# Side-chain replacements in a minibinder against a DUF952 protein

The target is a DUF952 domain-containing protein from Ophiocordyceps australis.

Target sequence: MAQINNVKFAFKIVSDPPPEPLPEIYPKSELDQSDGFVHLSTAIQVPLTADRFFAAHQTLWVLKLDFEKMADLVKWENDFPHLYSDFGAQHIVAVHKVERAHDHSWDETMHSAPWLE

Starting binder: SEEEREIRALVEALIEAVIRRLRREFPRYAVEEDPEIREAFEEERELLRRQLRGRGREVREQILRIDFQFIMQAIEEIIRRRLRERDGGGGRRQ

A model of the two together, with the target as the first chain:
Amino acid sequence: MAQINNVKFAFKIVSDPPPEPLPEIYPKSELDQSDGFVHLSTAIQVPLTADRFFAAHQTLWVLKLDFEKMADLVKWENDFPHLYSDFGAQHIVAVHKVERAHDHSWDETMHSAPWLE
Amino acid sequence: SEEEREIRALVEALIEAVIRRLRREFPRYAVEEDPEIREAFEEERELLRRQLRGRGREVREQILRIDFQFIMQAIEEIIRRRLRERDGGGGRRQ
């Protein structure tokens, strides 16, 4: 994988409220279980992914993950970070609940968010 | 405007690149005749025009690379599903 080693955070978009407290092993989505890895996003990918796969949702949670704690288990496939491991509370730096107006895209709502770096 | 012309050129270049890749990967599939694929390309055009507006060149290049993978995956799934349905239906006489 030829990705730059300066990545500090990766992101997981979920459409259901995260469990409270955050679990040691975060439940995988059906897609993640089927593919055999966790689909993650870079900061620039988050709004784009949200608009393509979460257009029907008006509330999302974006889990900000400590990439340094998982980098050895991430494979960069077609510029998308795929995590070949579980993740959970120890990796989650922040949880950002995001709500969009029905006439706004996810990109319009979040691409300028200061936490999306 | 110049920005709008540049964006349209980038979008069409991406669509053409996707079609070339699909022809290579699925040489006997009539990609351009599938109405579901045509609709997917129209949706991609609209989304990209919004996403590229007001962005600098470096960001646009990253968006285009990401969207190439998104649209490739979506269309490959359409083609694989149709091929499975054809083979399953054509191979069964019950």

All structures and binding effects here are computed estimates that only experiments could confirm.

## F70Q

Problem: The starting design, our first reference, has no reliable pose and thus no assignable contacts. What happens when Phe70, in binder helix 3, becomes polar glutamine?

Solution: Computed binding goes down. The mutant also lacks a reliable pose, so contacts cannot explain why.

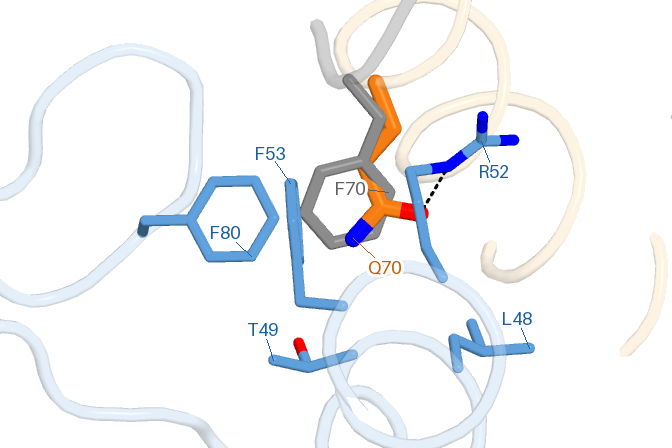
F70Q near target Leu48, Arg52 and Phe53, with the old side chain gray, the new one orange and target residues blue. Throughout, dashed lines are the polar contacts of just the one model drawn; some don't hold up in repeat predictions, and the text doesn't count them.

## E44D and R55M

Problem: E44D shortens an acid in binder helix 2, and R55M removes a loop charge. Neither original residue has known partners. How does the pair fare?

Solution: The calculation disfavors it. Docking stays uncertain, and the two effects cannot be separated.

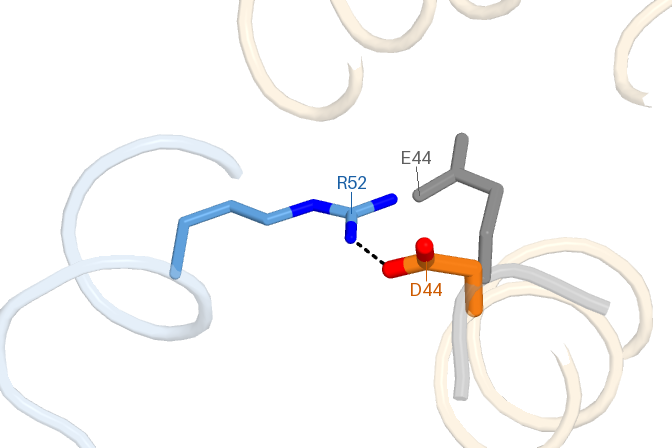
E44D beside target Arg52.

## F70Y

Problem: Does adding a hydroxyl to the binder's Phe70, still without defined contacts, matter?

Solution: Predicted binding is about unchanged. Swapping one aromatic ring for another leaves the pose unresolved.

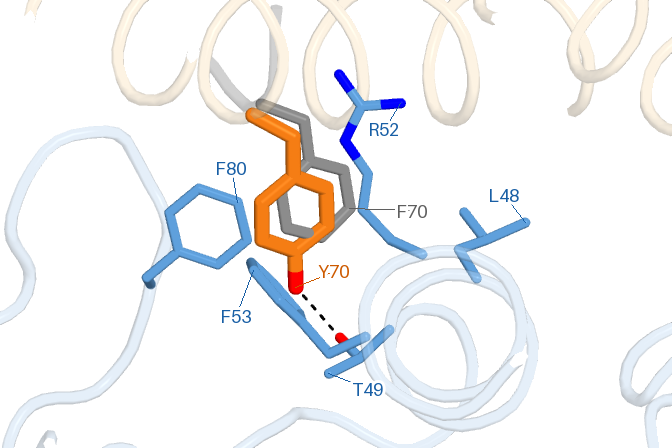
F70Y near target Leu48, Phe53 and Phe80.

## R65Y

Problem: Arg65, in binder helix 3, has no established partner. What does an uncharged tyrosine do here?

Solution: The mutant is inferior by the score. Without a trustworthy pose, the cause is unclear.

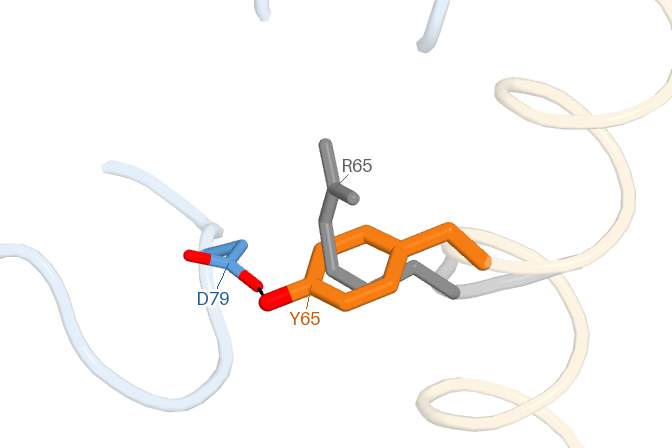
R65Y beside target Asp79.

## F70L

Problem: What if the binder's Phe70, with no assigned contacts, becomes the smaller, branched leucine?

Solution: Computed binding rises sharply, and this mutant becomes the reference. A well-defined pose appears, with Leu70 nestled among target Leu48, Thr49, Arg52, Phe53 and Phe80. This largely hydrophobic pocket probably suits leucine because the aromatic rings fit poorly and glutamine is too polar.

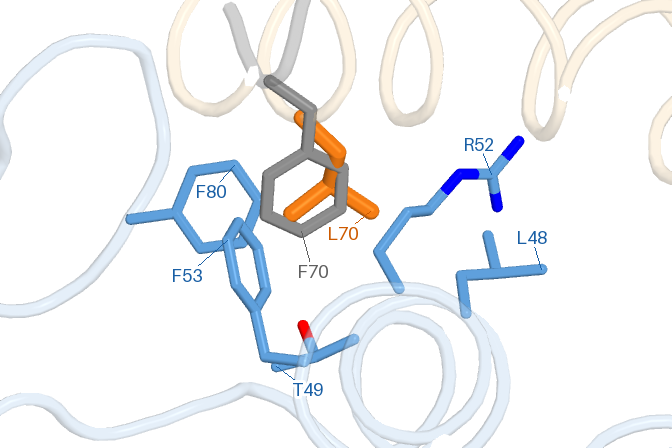
F70L among target Leu48, Thr49, Arg52, Phe53 and Phe80.

## R55N and E77I

Problem: Binder Arg55 forms a salt bridge with target Asp107 and rests against His111, while Glu77 in helix 3 grazes target Phe53. How do asparagine and isoleucine serve in their places?

Solution: They are predicted to impair binding greatly, and the pose becomes uncertain. Asparagine cannot form the salt bridge, but the replacement at 77 could equally be responsible.

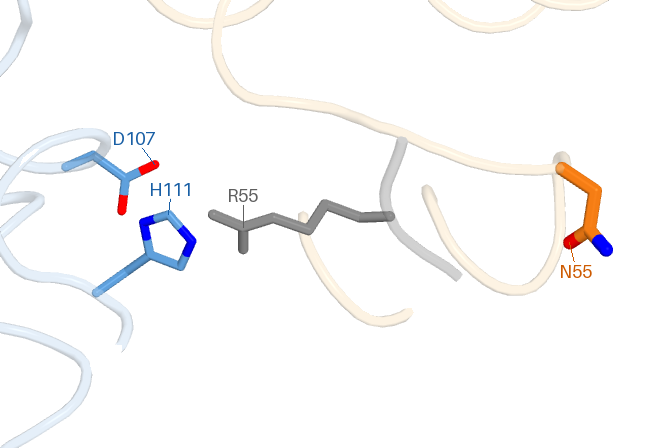
R55N near target Asp107 and His111, with the mutant laid onto the reference pose.

## I66F and Q73E

Problem: In binder helix 3, Ile66 lies against target Ile44, Gln45 and Leu48, and Gln73 against target Phe53. Is there room for a ring at 66 and an acid at 73?

Solution: The calculation strongly disfavors the pair, and no dependable pose remains. The ring may crowd the interface, or the charge may sit badly beside Phe53.

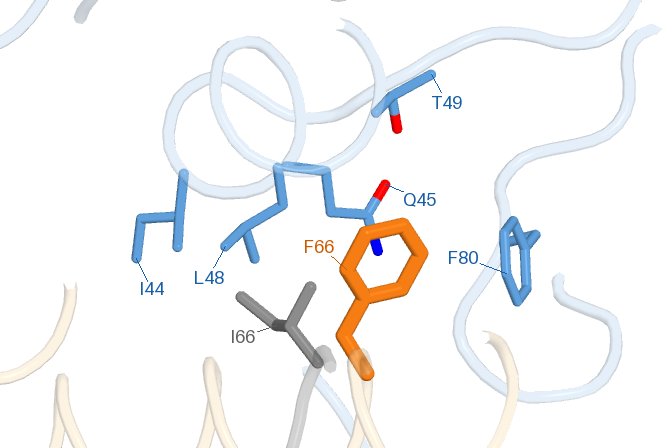
I66F near target Ile44, Gln45 and Leu48.

## I63W and I66F

Problem: Binder Ile63, also in helix 3, shares target Leu48 with Ile66. What follows when both become aromatic?

Solution: Computed binding falls steeply, and the binder loses its defined placement. Both mutants containing I66F suggest limited room here, although neither tests that replacement alone.

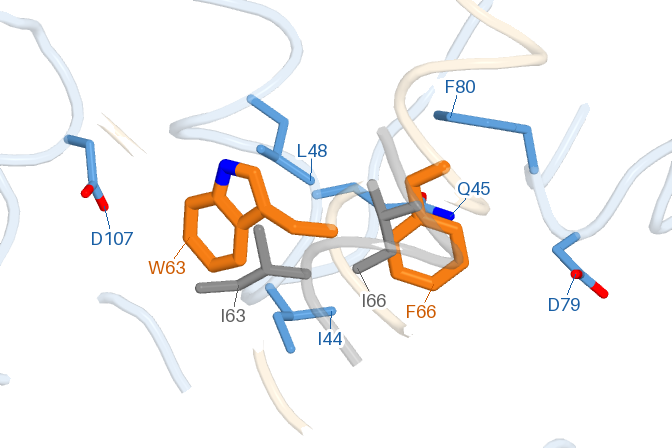
I63W and I66F near target Ile44, Leu48 and Phe80.

## E43R and Q73R

Problem: Glu43 in binder helix 2 has no lasting target contact, whereas Gln73 touches target Phe53. What does arginine at both positions do?

Solution: The mutant is superior by the score and becomes the reference. Arg43 finds no steady partner, and Arg73 keeps the Phe53 contact. Arginine can lie well against an aromatic ring, and added positive charge may suit this acidic target, but neither replacement can be credited alone.

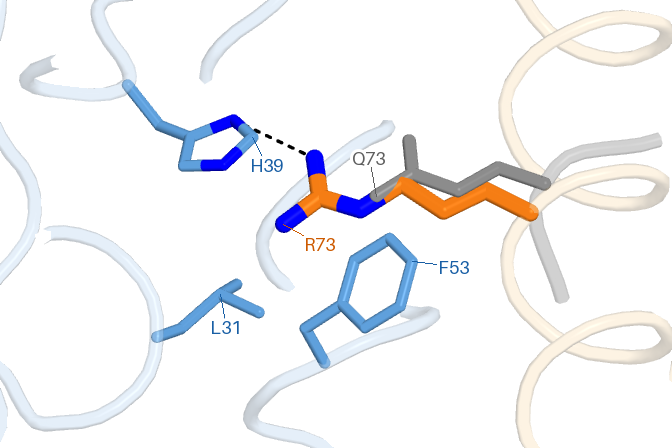
Q73R near target Leu31, His39 and Phe53.

## L47F

Problem: Leu47 in binder helix 2 leans on target Asp51. How does the larger phenylalanine compare?

Solution: It is predicted to impair binding severely. Phe47 reaches target Leu48 as well as Asp51, but the pose shifts. Binder Arg50 loses its hydrogen bond to the backbone of target Asp103, and binder Asp67 no longer nestles against target Arg52. The ring apparently gains contact by displacing the binder.

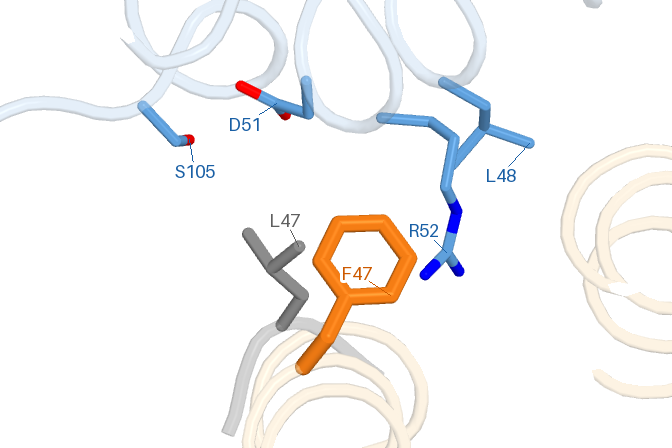
L47F near target Leu48, Asp51 and Arg52.

## A74G

Problem: Ala74 in binder helix 3 touches target Phe53. Does removing its methyl group matter?

Solution: The score hardly moves, so the reference keeps alanine. Gly74 makes no lasting contact, suggesting that this small one contributes little.

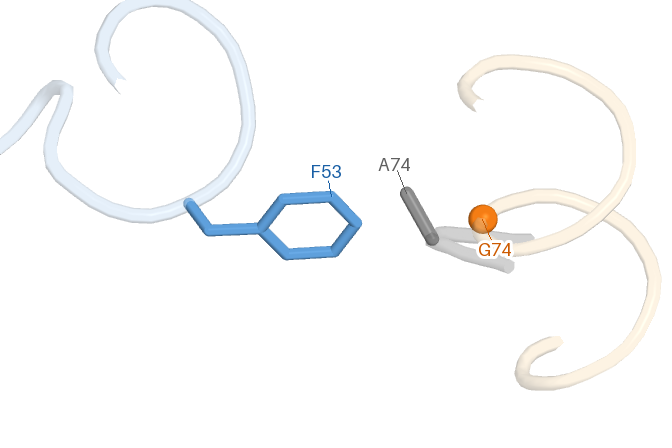
A74G beside target Phe53.

## V59M, D67V and Q69F

Problem: In binder helix 3, Val59 has no steady partner, Asp67 forms a salt bridge with target Arg52, and Gln69 touches target Asn78 and Phe80. What if all three take new, nonpolar side chains?

Solution: The calculation favors this mutant, making it the reference. Met59 reaches target Ile44, Val67 lies against Arg52 without the salt bridge, and Phe69 touches Asn78. Binder Gln51 gains hydrogen bonds to target Asp51 and Arg52, and binder Ile66 reaches target Phe80, while binder Arg50 loses its backbone bond to target Asp103. The added packing and hydrogen bonds probably outweigh the losses, though the credit cannot be divided.

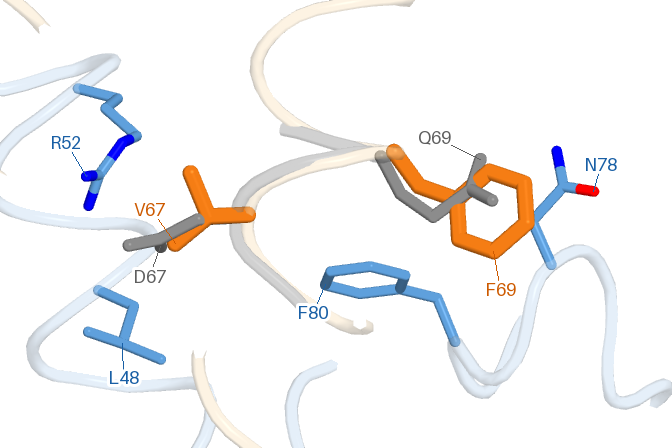
D67V and Q69F near target Arg52, Asn78 and Phe80.

## R55H

Problem: The binder's loop residue Arg55 pairs with target Asp107. What changes with the shorter, mostly neutral histidine?

Solution: Computed binding stays level, and arginine is retained. His55 has no steady partner, so the salt bridge seems dispensable here. This also cautions against blaming position 55 alone for the earlier double mutants.

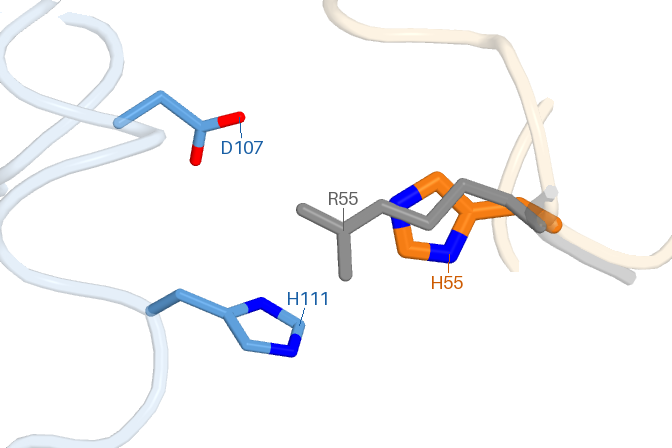
R55H near target Asp107 and His111.

## Q51N, Q62W and V67Q

Problem: Gln51 in binder helix 2 hydrogen-bonds to target Asp51 and Arg52 and touches Leu48 and Asp107. In helix 3, Gln62 meets target Ile44, and Val67 meets target Arg52. How do asparagine, tryptophan and glutamine, respectively, perform?

Solution: By the score, they are far inferior. Asn51 keeps target Leu48 but hydrogen-bonds to Asp107 instead. Trp62 adds target Ala2, and Gln67 touches target Leu48 and hydrogen-bonds to Arg52. Binder Arg65 gains a salt bridge with target Asp79, while binder Ile66 loses target Phe80. The new contacts may not compensate for those lost, but no single cause is isolated.

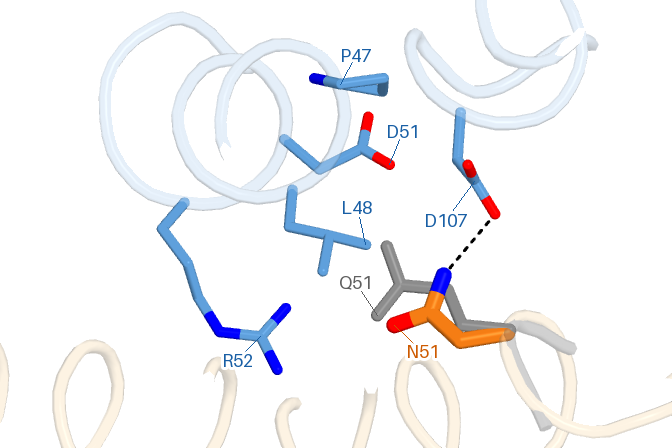
Q51N near target Asp51, Arg52 and Asp107.

## F69Y

Problem: Binder Phe69 rests on target Asn78. Does a hydroxyl on the ring make a difference?

Solution: The calculation has no real preference, and phenylalanine stays. Tyr69 touches target Phe80 as well as Asn78, so this site seems to accept either ring.

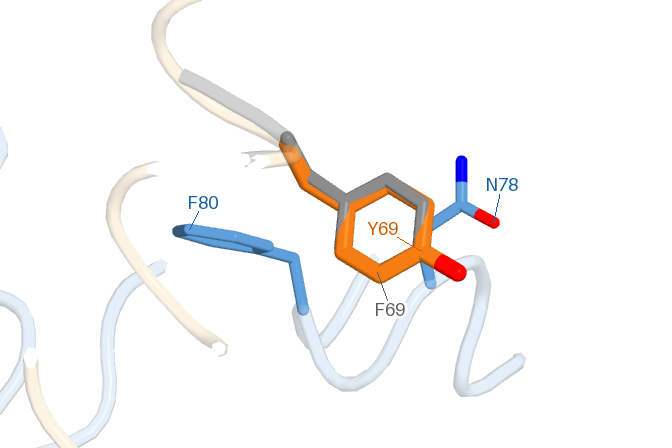
F69Y near target Asn78 and Phe80.

## F69L and R73A

Problem: Binder Phe69 contacts target Asn78, and Arg73 now hydrogen-bonds to target His39 while lying on Phe53. What happens when both shrink?

Solution: Predicted binding declines. Leu69 touches target Asn78 and Phe80, but binder Ile66 loses Phe80. Ala73 only brushes target Phe53 and cannot bond to His39. Either loss could account for the result.

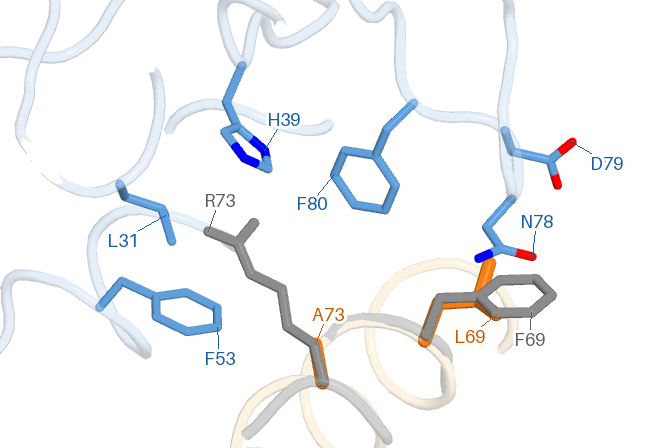
F69L and R73A near target His39, Phe53, Asn78 and Phe80.

## R43E and L47P

Problem: Binder Arg43 has no steady partner, and Leu47 lies against target Asp51 and Arg52. What comes of restoring glutamate at 43 and placing proline at 47?

Solution: The pair is predicted to impair binding. Neither new residue holds a target contact, although binder Arg65 gains a salt bridge with target Asp79. Proline removes leucine's packing and may distort helix 2; the charge reversal could also contribute.

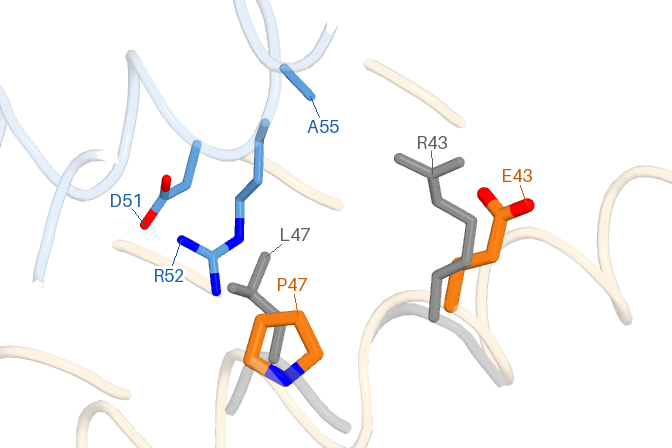
R43E and L47P, with target Asp51, Arg52 and Ala55.

## R43H, L47Q and F69L

Problem: From the same reference, what if the binder's unpartnered Arg43 becomes histidine, Leu47 (on target Asp51 and Arg52) glutamine, and Phe69 (on target Asn78) leucine?

Solution: Computed binding drops markedly. His43 remains unpartnered, Gln47 keeps only target Asp51, and Leu69 touches target Asn78 and Phe80. Binder Glu44 stops packing against target Arg52, and binder Ile66 again loses target Phe80. Looser packing at both sites is a plausible cause.

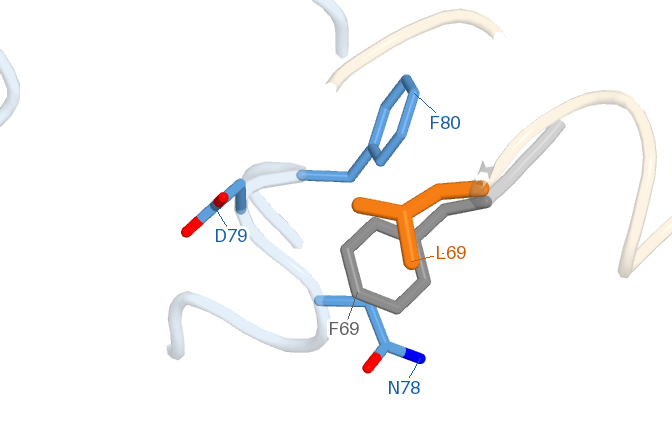
F69L near target Asn78, Asp79 and Phe80.

## What the target wants from a binder

The best design carries E43R, V59M, D67V, Q69F, F70L and Q73R. It is far superior to the start by the score and has a confidently modelled interface.

Final binder: SEEEREIRALVEALIEAVIRRLRREFPRYAVEEDPEIREAFERERELLRRQLRGRGREMREQILRIVFFLIMRAIEEIIRRRLRERDGGGGRRQ

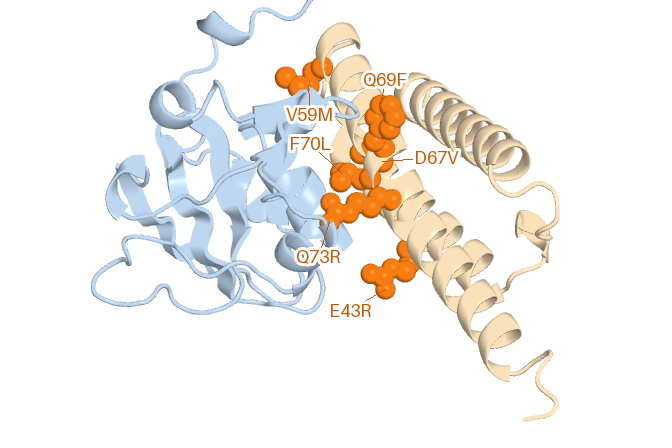
The final complex, with the target pale blue, the binder pale orange and side chains changed from the start as orange spheres.

Above all, the predictions favor leucine at binder position 70, in the pocket lined by target Leu48, Phe53 and Phe80. Nonpolar Met59, Ile63, Ile66 and Val67 extend the contact across target Ile44, Leu48 and Arg52. Position 69 accepts phenylalanine or tyrosine beside target Asn78, and binder Arg73 spans target Phe53 and His39.

In helix 2, the calculations favor keeping Leu47 against target Asp51 and Arg52, with Gln51 hydrogen-bonding to both. Binder Glu44 and Arg50 form salt bridges with target Arg52 and Glu108, respectively. The contacts of binder Arg55 and Ala74 appear less important.

The predictions argue against aromatic or polar residues at 70 and phenylalanine at 47. With less certainty, because the replacements came in groups, they also disfavor rings at 63 and 66, proline or glutamine at 47, asparagine at 51, leucine at 69, and glutamate or alanine at 73.